Student: The target is a single-stranded DNA-binding protein from Erysipelotrichaceae: MLNVFCLAGRLAEDPVMRETPGGIRMAEVTLEVERPFANAQGLYEKDRITLEVWRGLADTIGSVCRGGSWVTAKGRIASRPYEKDGKVWNNYSFVAERVDVLS

The starting nanobody is: EVQLVESGGGLVQPGGSLTLSCAASGSSISNYILAWYRQAPGKKRELVAEISNLGITFYMDSVKGRFTISRDNAKNSVYLQMNSLRAEDTAVYYCAAVDAARPELEFPHWGQGTLVTVSS

Predicted complex (target, then binder):
Amino acid sequence: MLNVFCLAGRLAEDPVMRETPGGIRMAEVTLEVERPFANAQGLYEKDRITLEVWRGLADTIGSVCRGGSWVTAKGRIASRPYEKDGKVWNNYSFVAERVDVLS
Amino acid sequence: EVQLVESGGGLVQPGGSLTLSCAASGSSISNYILAWYRQAPGKKRELVAEISNLGITFYMDSVKGRFTISRDNAKNSVYLQMNSLRAEDTAVYYCAAVDAARPELEFPHWGQGTLVTVSS
Repeated sequence: MLNVFCLAGRLAEDPVMRETPGGIRMAEVTLEVERPFANAQGLYEKDRITLEVWRGLADTIGSVCRGGSWVTAKGRIASRPYEKDGKVWNNYSFVAERVDVLS
Repeated sequence: EVQLVESGGGLVQPGGSLTLSCAASGSSISNYILAWYRQAPGKKRELVAEISNLGITFYMDSVKGRFTISRDNAKNSVYLQMNSLRAEDTAVYYCAAVDAARPELEFPHWGQGTLVTVSS
């Protein structure tokens, strides 16, 4: 079934490289994506969207990108449910599958 | 459930080459991330190379330029071409698979391993 996000933006900061306790490499990549409309002050606000980038793609992005890099990203939205106080809360992750560096 | 069987290990002189194969059964590998690990005596198992369902590869630094991971979904197999072998490459090599939909998970599926000995 259909589950896709597509984003174009600049990295807000250098990729944050991490490892899970099990040794799985990943990166947190935060994009600033400008809104296509101005606010009441005539300014274009930006959405900050953090992507999860896993394994070999994370290694590549960590080596070639820095804060300010322009990228396009395509991936899927994954649910990350967790339980707290007997209630299930749904959390979401933007899991990158492809990231192309434009600059 | 996917089952993995490695082959192609053996004794080789330094500078030589070997091709390892991993045949999968029980499920198609097309939606799996596949990897080769190795474990030398007295050492922890380490990731050697990995290939995603989309063909994105990773190599540990010491094997870059010498080893090539590849997959053939039609033959349900993954390969490790090992060139310019060194004594430090001596280890049992393991094939591993994880569902590509869950890239955050550790590998749950492992082969039995195949021994590679690099010795003069």

Where do they meet?

Tutor: Every structure and binding outcome here comes from computation, not experiment. Numbering each chain sequentially, the site centers on target W54 and R55, with nonpolar I24 and L57 and charged R25, D59, R76 and E97 around them. The binder's CDR2 and CDR3 loops make most of the contacts.

Student: Binder I33, in CDR1, rests against target R55. What does I33N do?

Tutor: Predicted affinity is far lower, with no reliable pose. Polar asparagine probably supports arginine's hydrocarbon stem poorly.

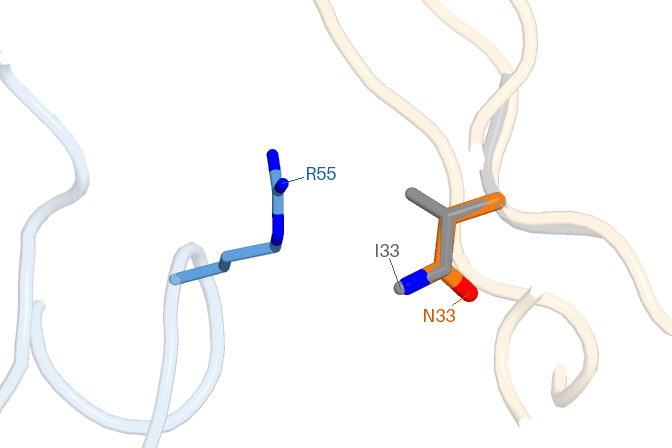
I33N beside target R55, with the old side chain gray, the new orange and target residues blue. Here and below, any dashes link polar atoms that lie close in one sampled model; the discussion ignores those that don't recur across predictions.

Student: In CDR3, E104 lies against target W54. How about E104W?

Tutor: It is predicted to impair binding severely. No convincing complex emerges, perhaps because a second tryptophan cannot fit there.

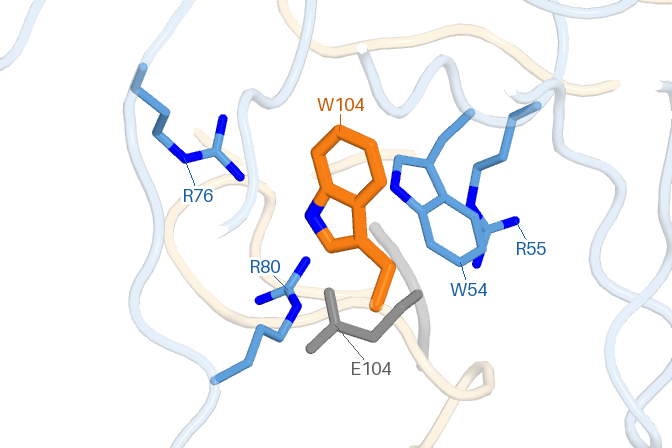
E104W near target W54, R55, R76 and R80.

Student: And F58N, in CDR2, where the ring meets target R25 and D59?

Tutor: Predicted affinity is much lower, and the binder's placement is uncertain. Asparagine likely cannot replace the ring's broad surface.

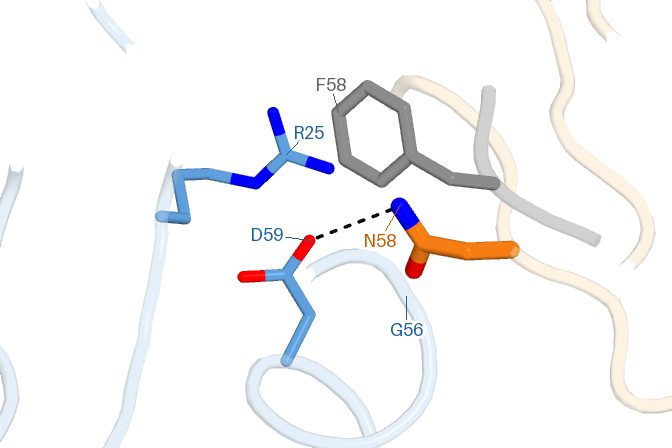
F58N near target R25, G56 and D59.

Student: What about E50Y+P103Q+E104L+L105I?

Tutor: Binder E50, in CDR2, forms salt bridges with target R25 and R55. Binder P103 and E104 touch target W54, while the P103 and L105 backbones hydrogen-bond to target R55. This candidate is predicted to impair binding greatly, leaving no dependable pose. Losing the acids or proline's rigidity could be responsible.

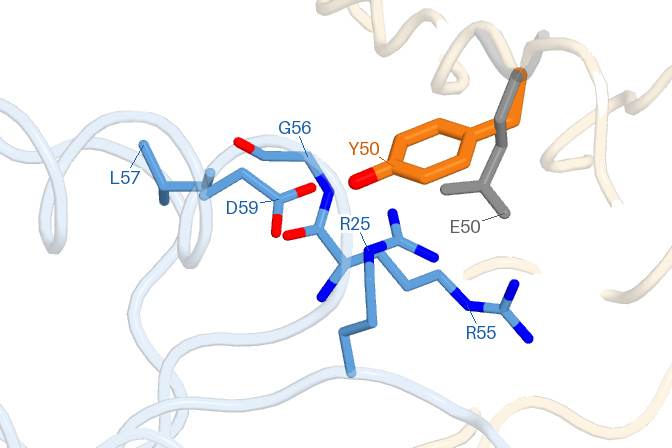
E50Y near target R25, R55 and G56.

Student: And S28K+L54G+F58Y+A101R?

Tutor: Binder S28, in CDR1, has no lasting contact. In CDR2, L54 touches target E97, and F58 target R25 and D59. The backbone of A101, in CDR3, bonds to target R76. Predicted affinity is higher, making this the parent sequence.

Binder K28 and G54 make no steady contact, Y58 keeps target R25, and R101 adds packing against target R76. Binder P103 gains target V95, though E106 loses target G22 and R102 nears the like-charged target R76. Extra packing or a more flexible CDR2 may help, but the edits share the credit.

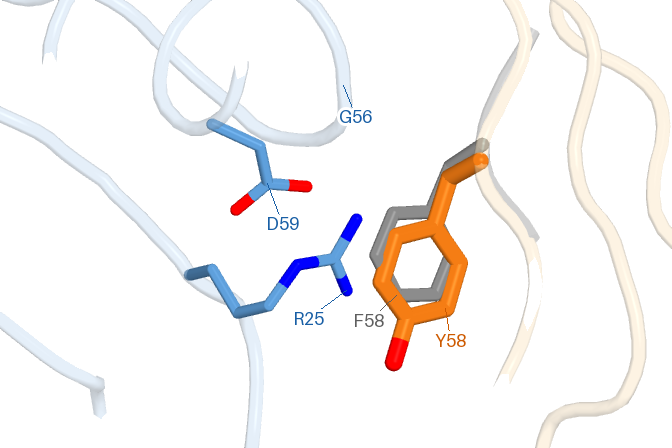
F58Y near target R25, G56 and D59.

Student: Y58S+R101K+R102K+L105V alters that ring on target R25, both arginines by target R76, and a backbone partner of target R55. What happens?

Tutor: Predicted affinity is lower. The backbone bonds survive and the like-charge encounter disappears, but binder S58 only grazes the target and K101 lacks arginine's packing. Lost surface contact plausibly outweighs the relief.

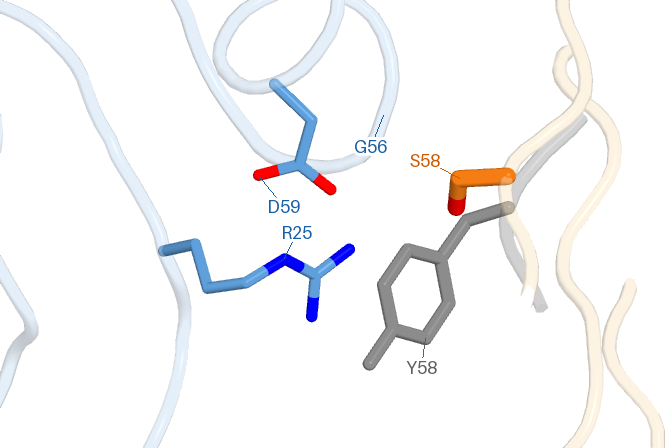
Y58S near target R25, G56 and D59.

Student: Binder I56, in CDR2, sits against target G56 and L57. What of I56T?

Tutor: Predicted affinity is essentially unchanged, so the parent sequence stays. Threonine keeps target L57 and hydrogen-bonds to target V99's backbone. Binder S52 and N53 gain bonds to target E97, and E50 to target G56. However, binder E50 and Y58 lose target R25, and E50 stops packing against target R55, so gains and losses may cancel.

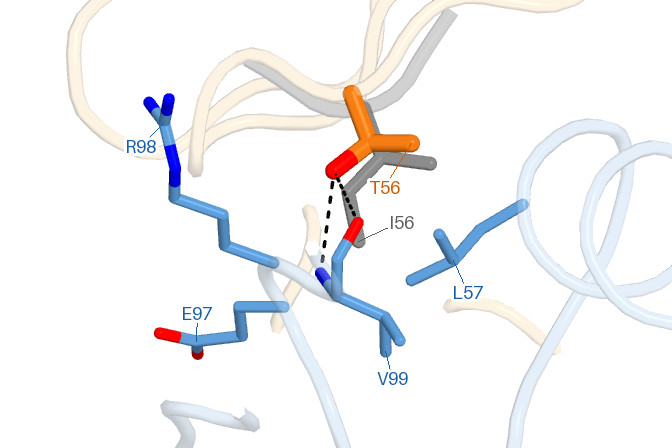
I56T near target L57, E97, R98 and V99.

Student: How does E50D+V98W+L105I+E106F fare?

Tutor: Binder E50 pairs with target R25 and R55, and L105 bonds to the latter. In CDR3, V98 brushes target R55, and E106 skims target G22, I24 and R55. Predicted affinity is far lower, without a trustworthy pose. A shorter acid and two bulky rings may disrupt the fit around that arginine.

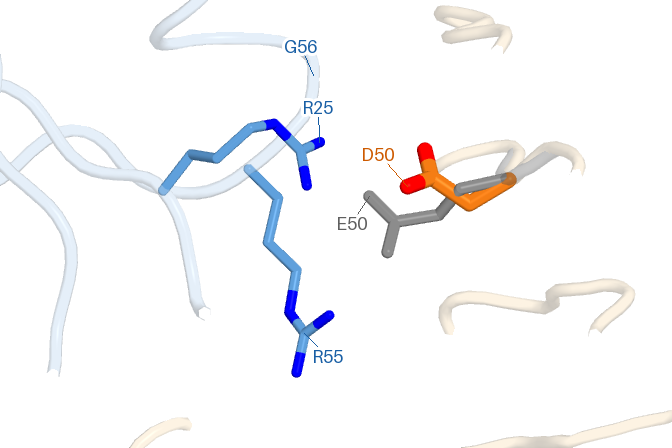
E50D near target R25, R55 and G56.

Student: Binder E104 and F107 lean on target W54 and R55, respectively. What about E104M+F107W?

Tutor: The pair is predicted to impair binding sharply, and the pose is unresolved. Every candidate replacing E104 has fared badly, suggesting its acid matters, though the larger ring could also crowd the site.

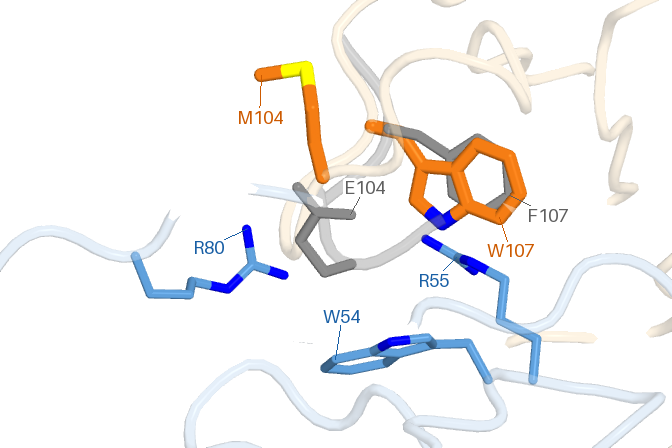
E104M+F107W near target W54, R55 and R80.

Student: And G54L+I56T+L105D+P108L?

Tutor: Binder G54 and CDR3's P108 lack steady contacts, I56 meets target G56 and L57, and L105 bonds to target R55. Predicted affinity is lower. Binder L54 reaches target E97 and D105 keeps the backbone bond, but T56 and L108 make only glancing contact. Target R55 gains binder V98 while losing I33 and E50. Leucine may be displacing CDR2.

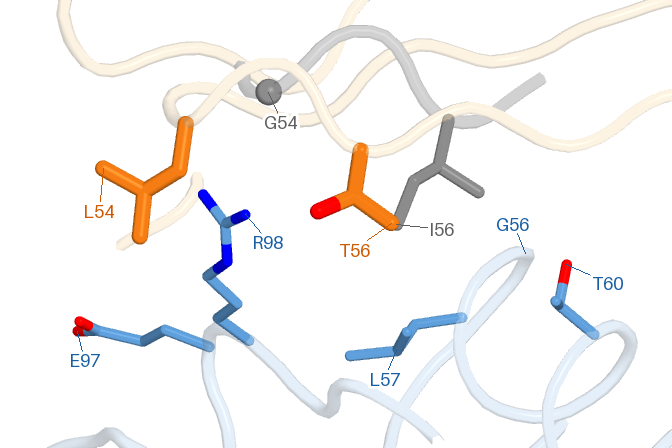
I56T+G54L near target L57, E97 and R98.

Student: G54L+V98I+L105D+E106D changes that free glycine, the same backbone partner, and two light contacts around target R55 and I24. The result?

Tutor: It is predicted to impair binding. Binder L54, I98 and D106 settle against target R98, R55 and I24, respectively, and E104 gains a salt bridge to target R76. Binder I33 and I56 lose some packing, but the contacts don't clearly explain the decline.

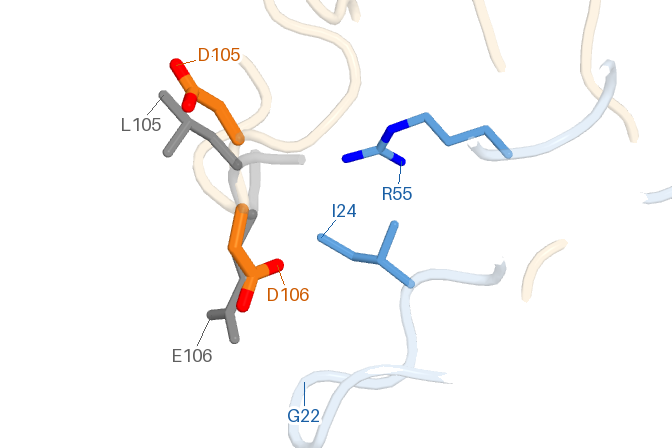
E106D+L105D near target G22, I24 and R55.

Student: What about I56N+P103W+E106L+F107E?

Tutor: Binder I56 touches target G56 and L57, P103 target W54, R55 and V95, and F107 target R55, while E106 makes only faint contact. Predicted affinity is much lower, with no credible pose. Replacing compact proline and making two nonpolar contacts polar probably spoils the fit.

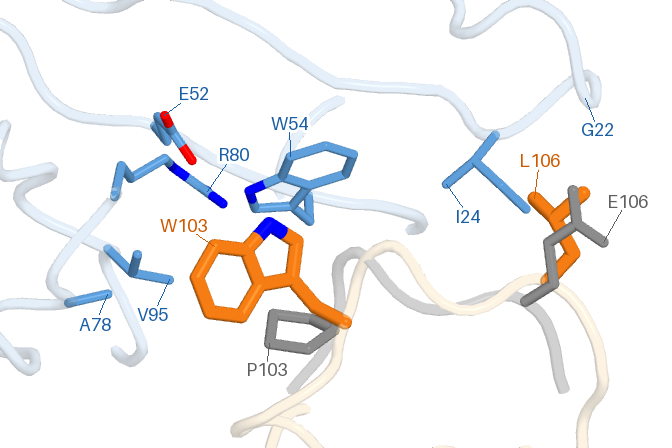
P103W+E106L near target G22, I24, W54 and V95.

Student: E50D+R102G+P103L+L105Y changes the acid bridging target R25 and R55, the arginine near target R76, and both backbone partners of target R55. What follows?

Tutor: This candidate is predicted to impair binding heavily. Its placement is unreliable, but adding glycine while removing proline could loosen CDR3, and aspartate may fall short of its partners.

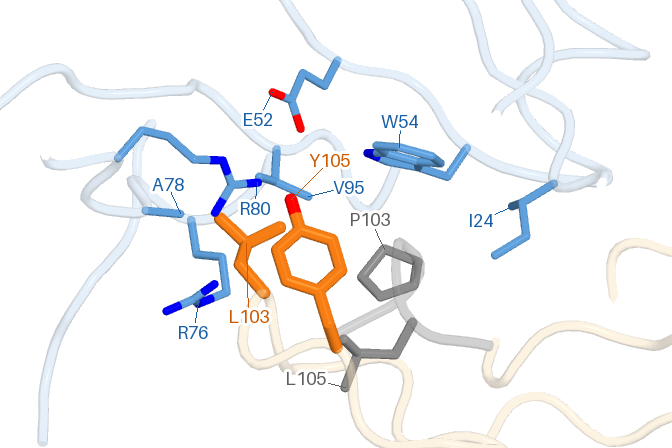
P103L+L105Y near target I24, W54 and V95.

Student: And L105D+P108L, where the leucine's backbone bonds to target R55 and the proline has no steady partner?

Tutor: Predicted affinity is higher, and this becomes the parent sequence. Binder D105 retains the bond and L108 brushes target R55. Binder I56 and T57 gain target T60. Binder E50 trades both salt bridges for a bond to target G56's backbone, and I33 leaves target R55. An added acid may suit this basic patch, or the loops may reseat; neither edit is tested alone.

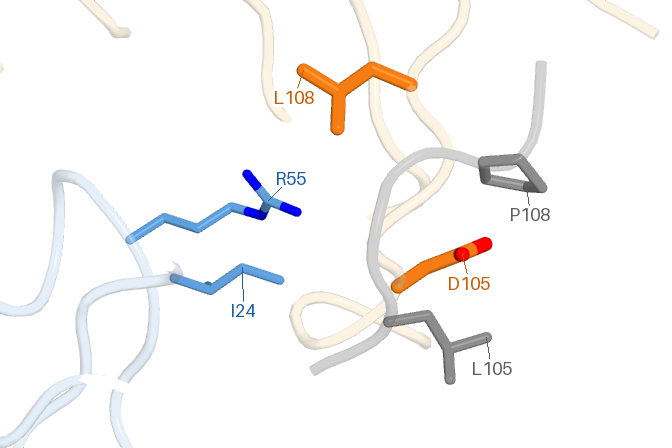
L105D+P108L near target I24 and R55.

Student: Binder G54 now grazes target R98. What does G54K do?

Tutor: Predicted affinity is far lower, with no settled pose. Lysine may crowd the turn and repel target R98 and K74.

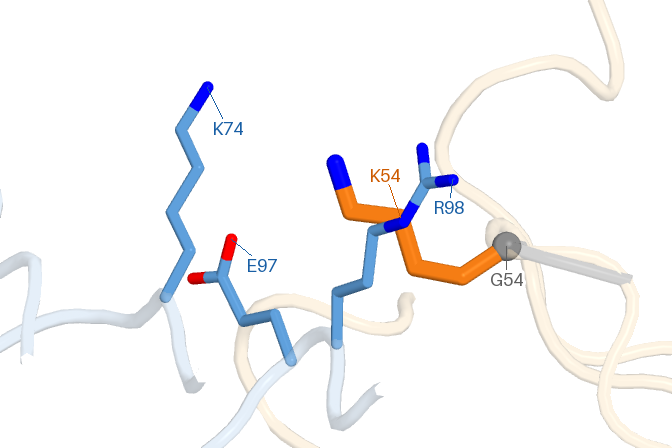
G54K near target K74, E97 and R98.

Student: Binder I56 now contacts target L57 and T60. How does I56T fare here?

Tutor: It is predicted to improve binding and is kept. Threonine again holds target L57 and bonds to target V99's backbone, while binder S52 and N53 bond to target E97. Binder R101 and P103 lose packing on target E97 and V95, respectively. Earlier, this edit cost binder E50 a salt bridge. That bridge is already gone, which may let the new bonds yield a net gain.

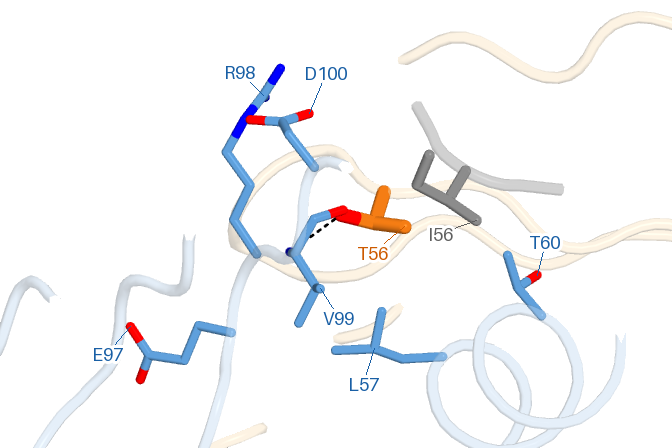
I56T near target L57, T60, E97 and V99.

Student: Which design comes out best?

Tutor: That candidate, carrying S28K+L54G+I56T+F58Y+A101R+L105D+P108L. Its modelled interface is confident, and its predicted affinity is far higher than the starting design's: EVQLVESGGGLVQPGGSLTLSCAASGSKISNYILAWYRQAPGKKRELVAEISNGGTTYYMDSVKGRFTISRDNAKNSVYLQMNSLRAEDTAVYYCAAVDARRPEDEFLHWGQGTLVTVSS

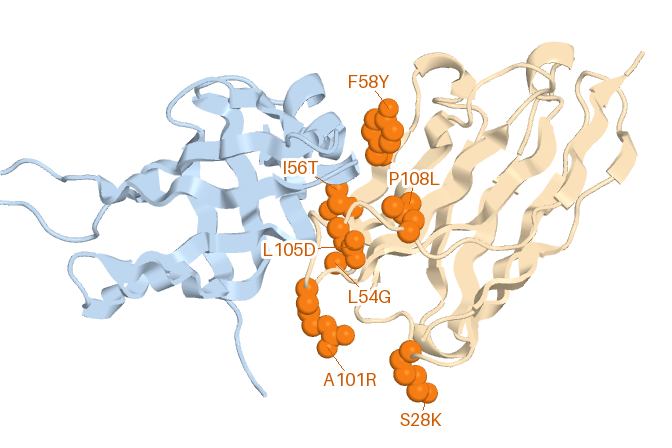
The final complex, with the target pale blue, the binder pale orange and side chains differing from the start as orange spheres.

Student: So what does this target want from a binder?

Tutor: The predictions favor a CDR2 with small or polar residues, S52, N53, G54 and T56, hydrogen-bonding along target E97 to V99. Binder G54 bonds through its backbone and seems to need the room: the poorer G54L+I56T+L105D+P108L candidate differs from the best only by leucine there. Binder position 58 favors an aromatic ring over target G56 and D59, and position 50 glutamate, although its replacements all come with other edits.

In CDR3, they favor P103 and E104 against target W54, with backbone bonds from R101 to target R76 and from P103 and D105 to target R55. Binder V98 also supports target R55, and E106 covers target G22 and I24. They argue against asparagine at binder positions 33 or 58, leucine or lysine at 54, tryptophan at 104, and combinations that replace P103 or crowd larger rings around target W54 and R55.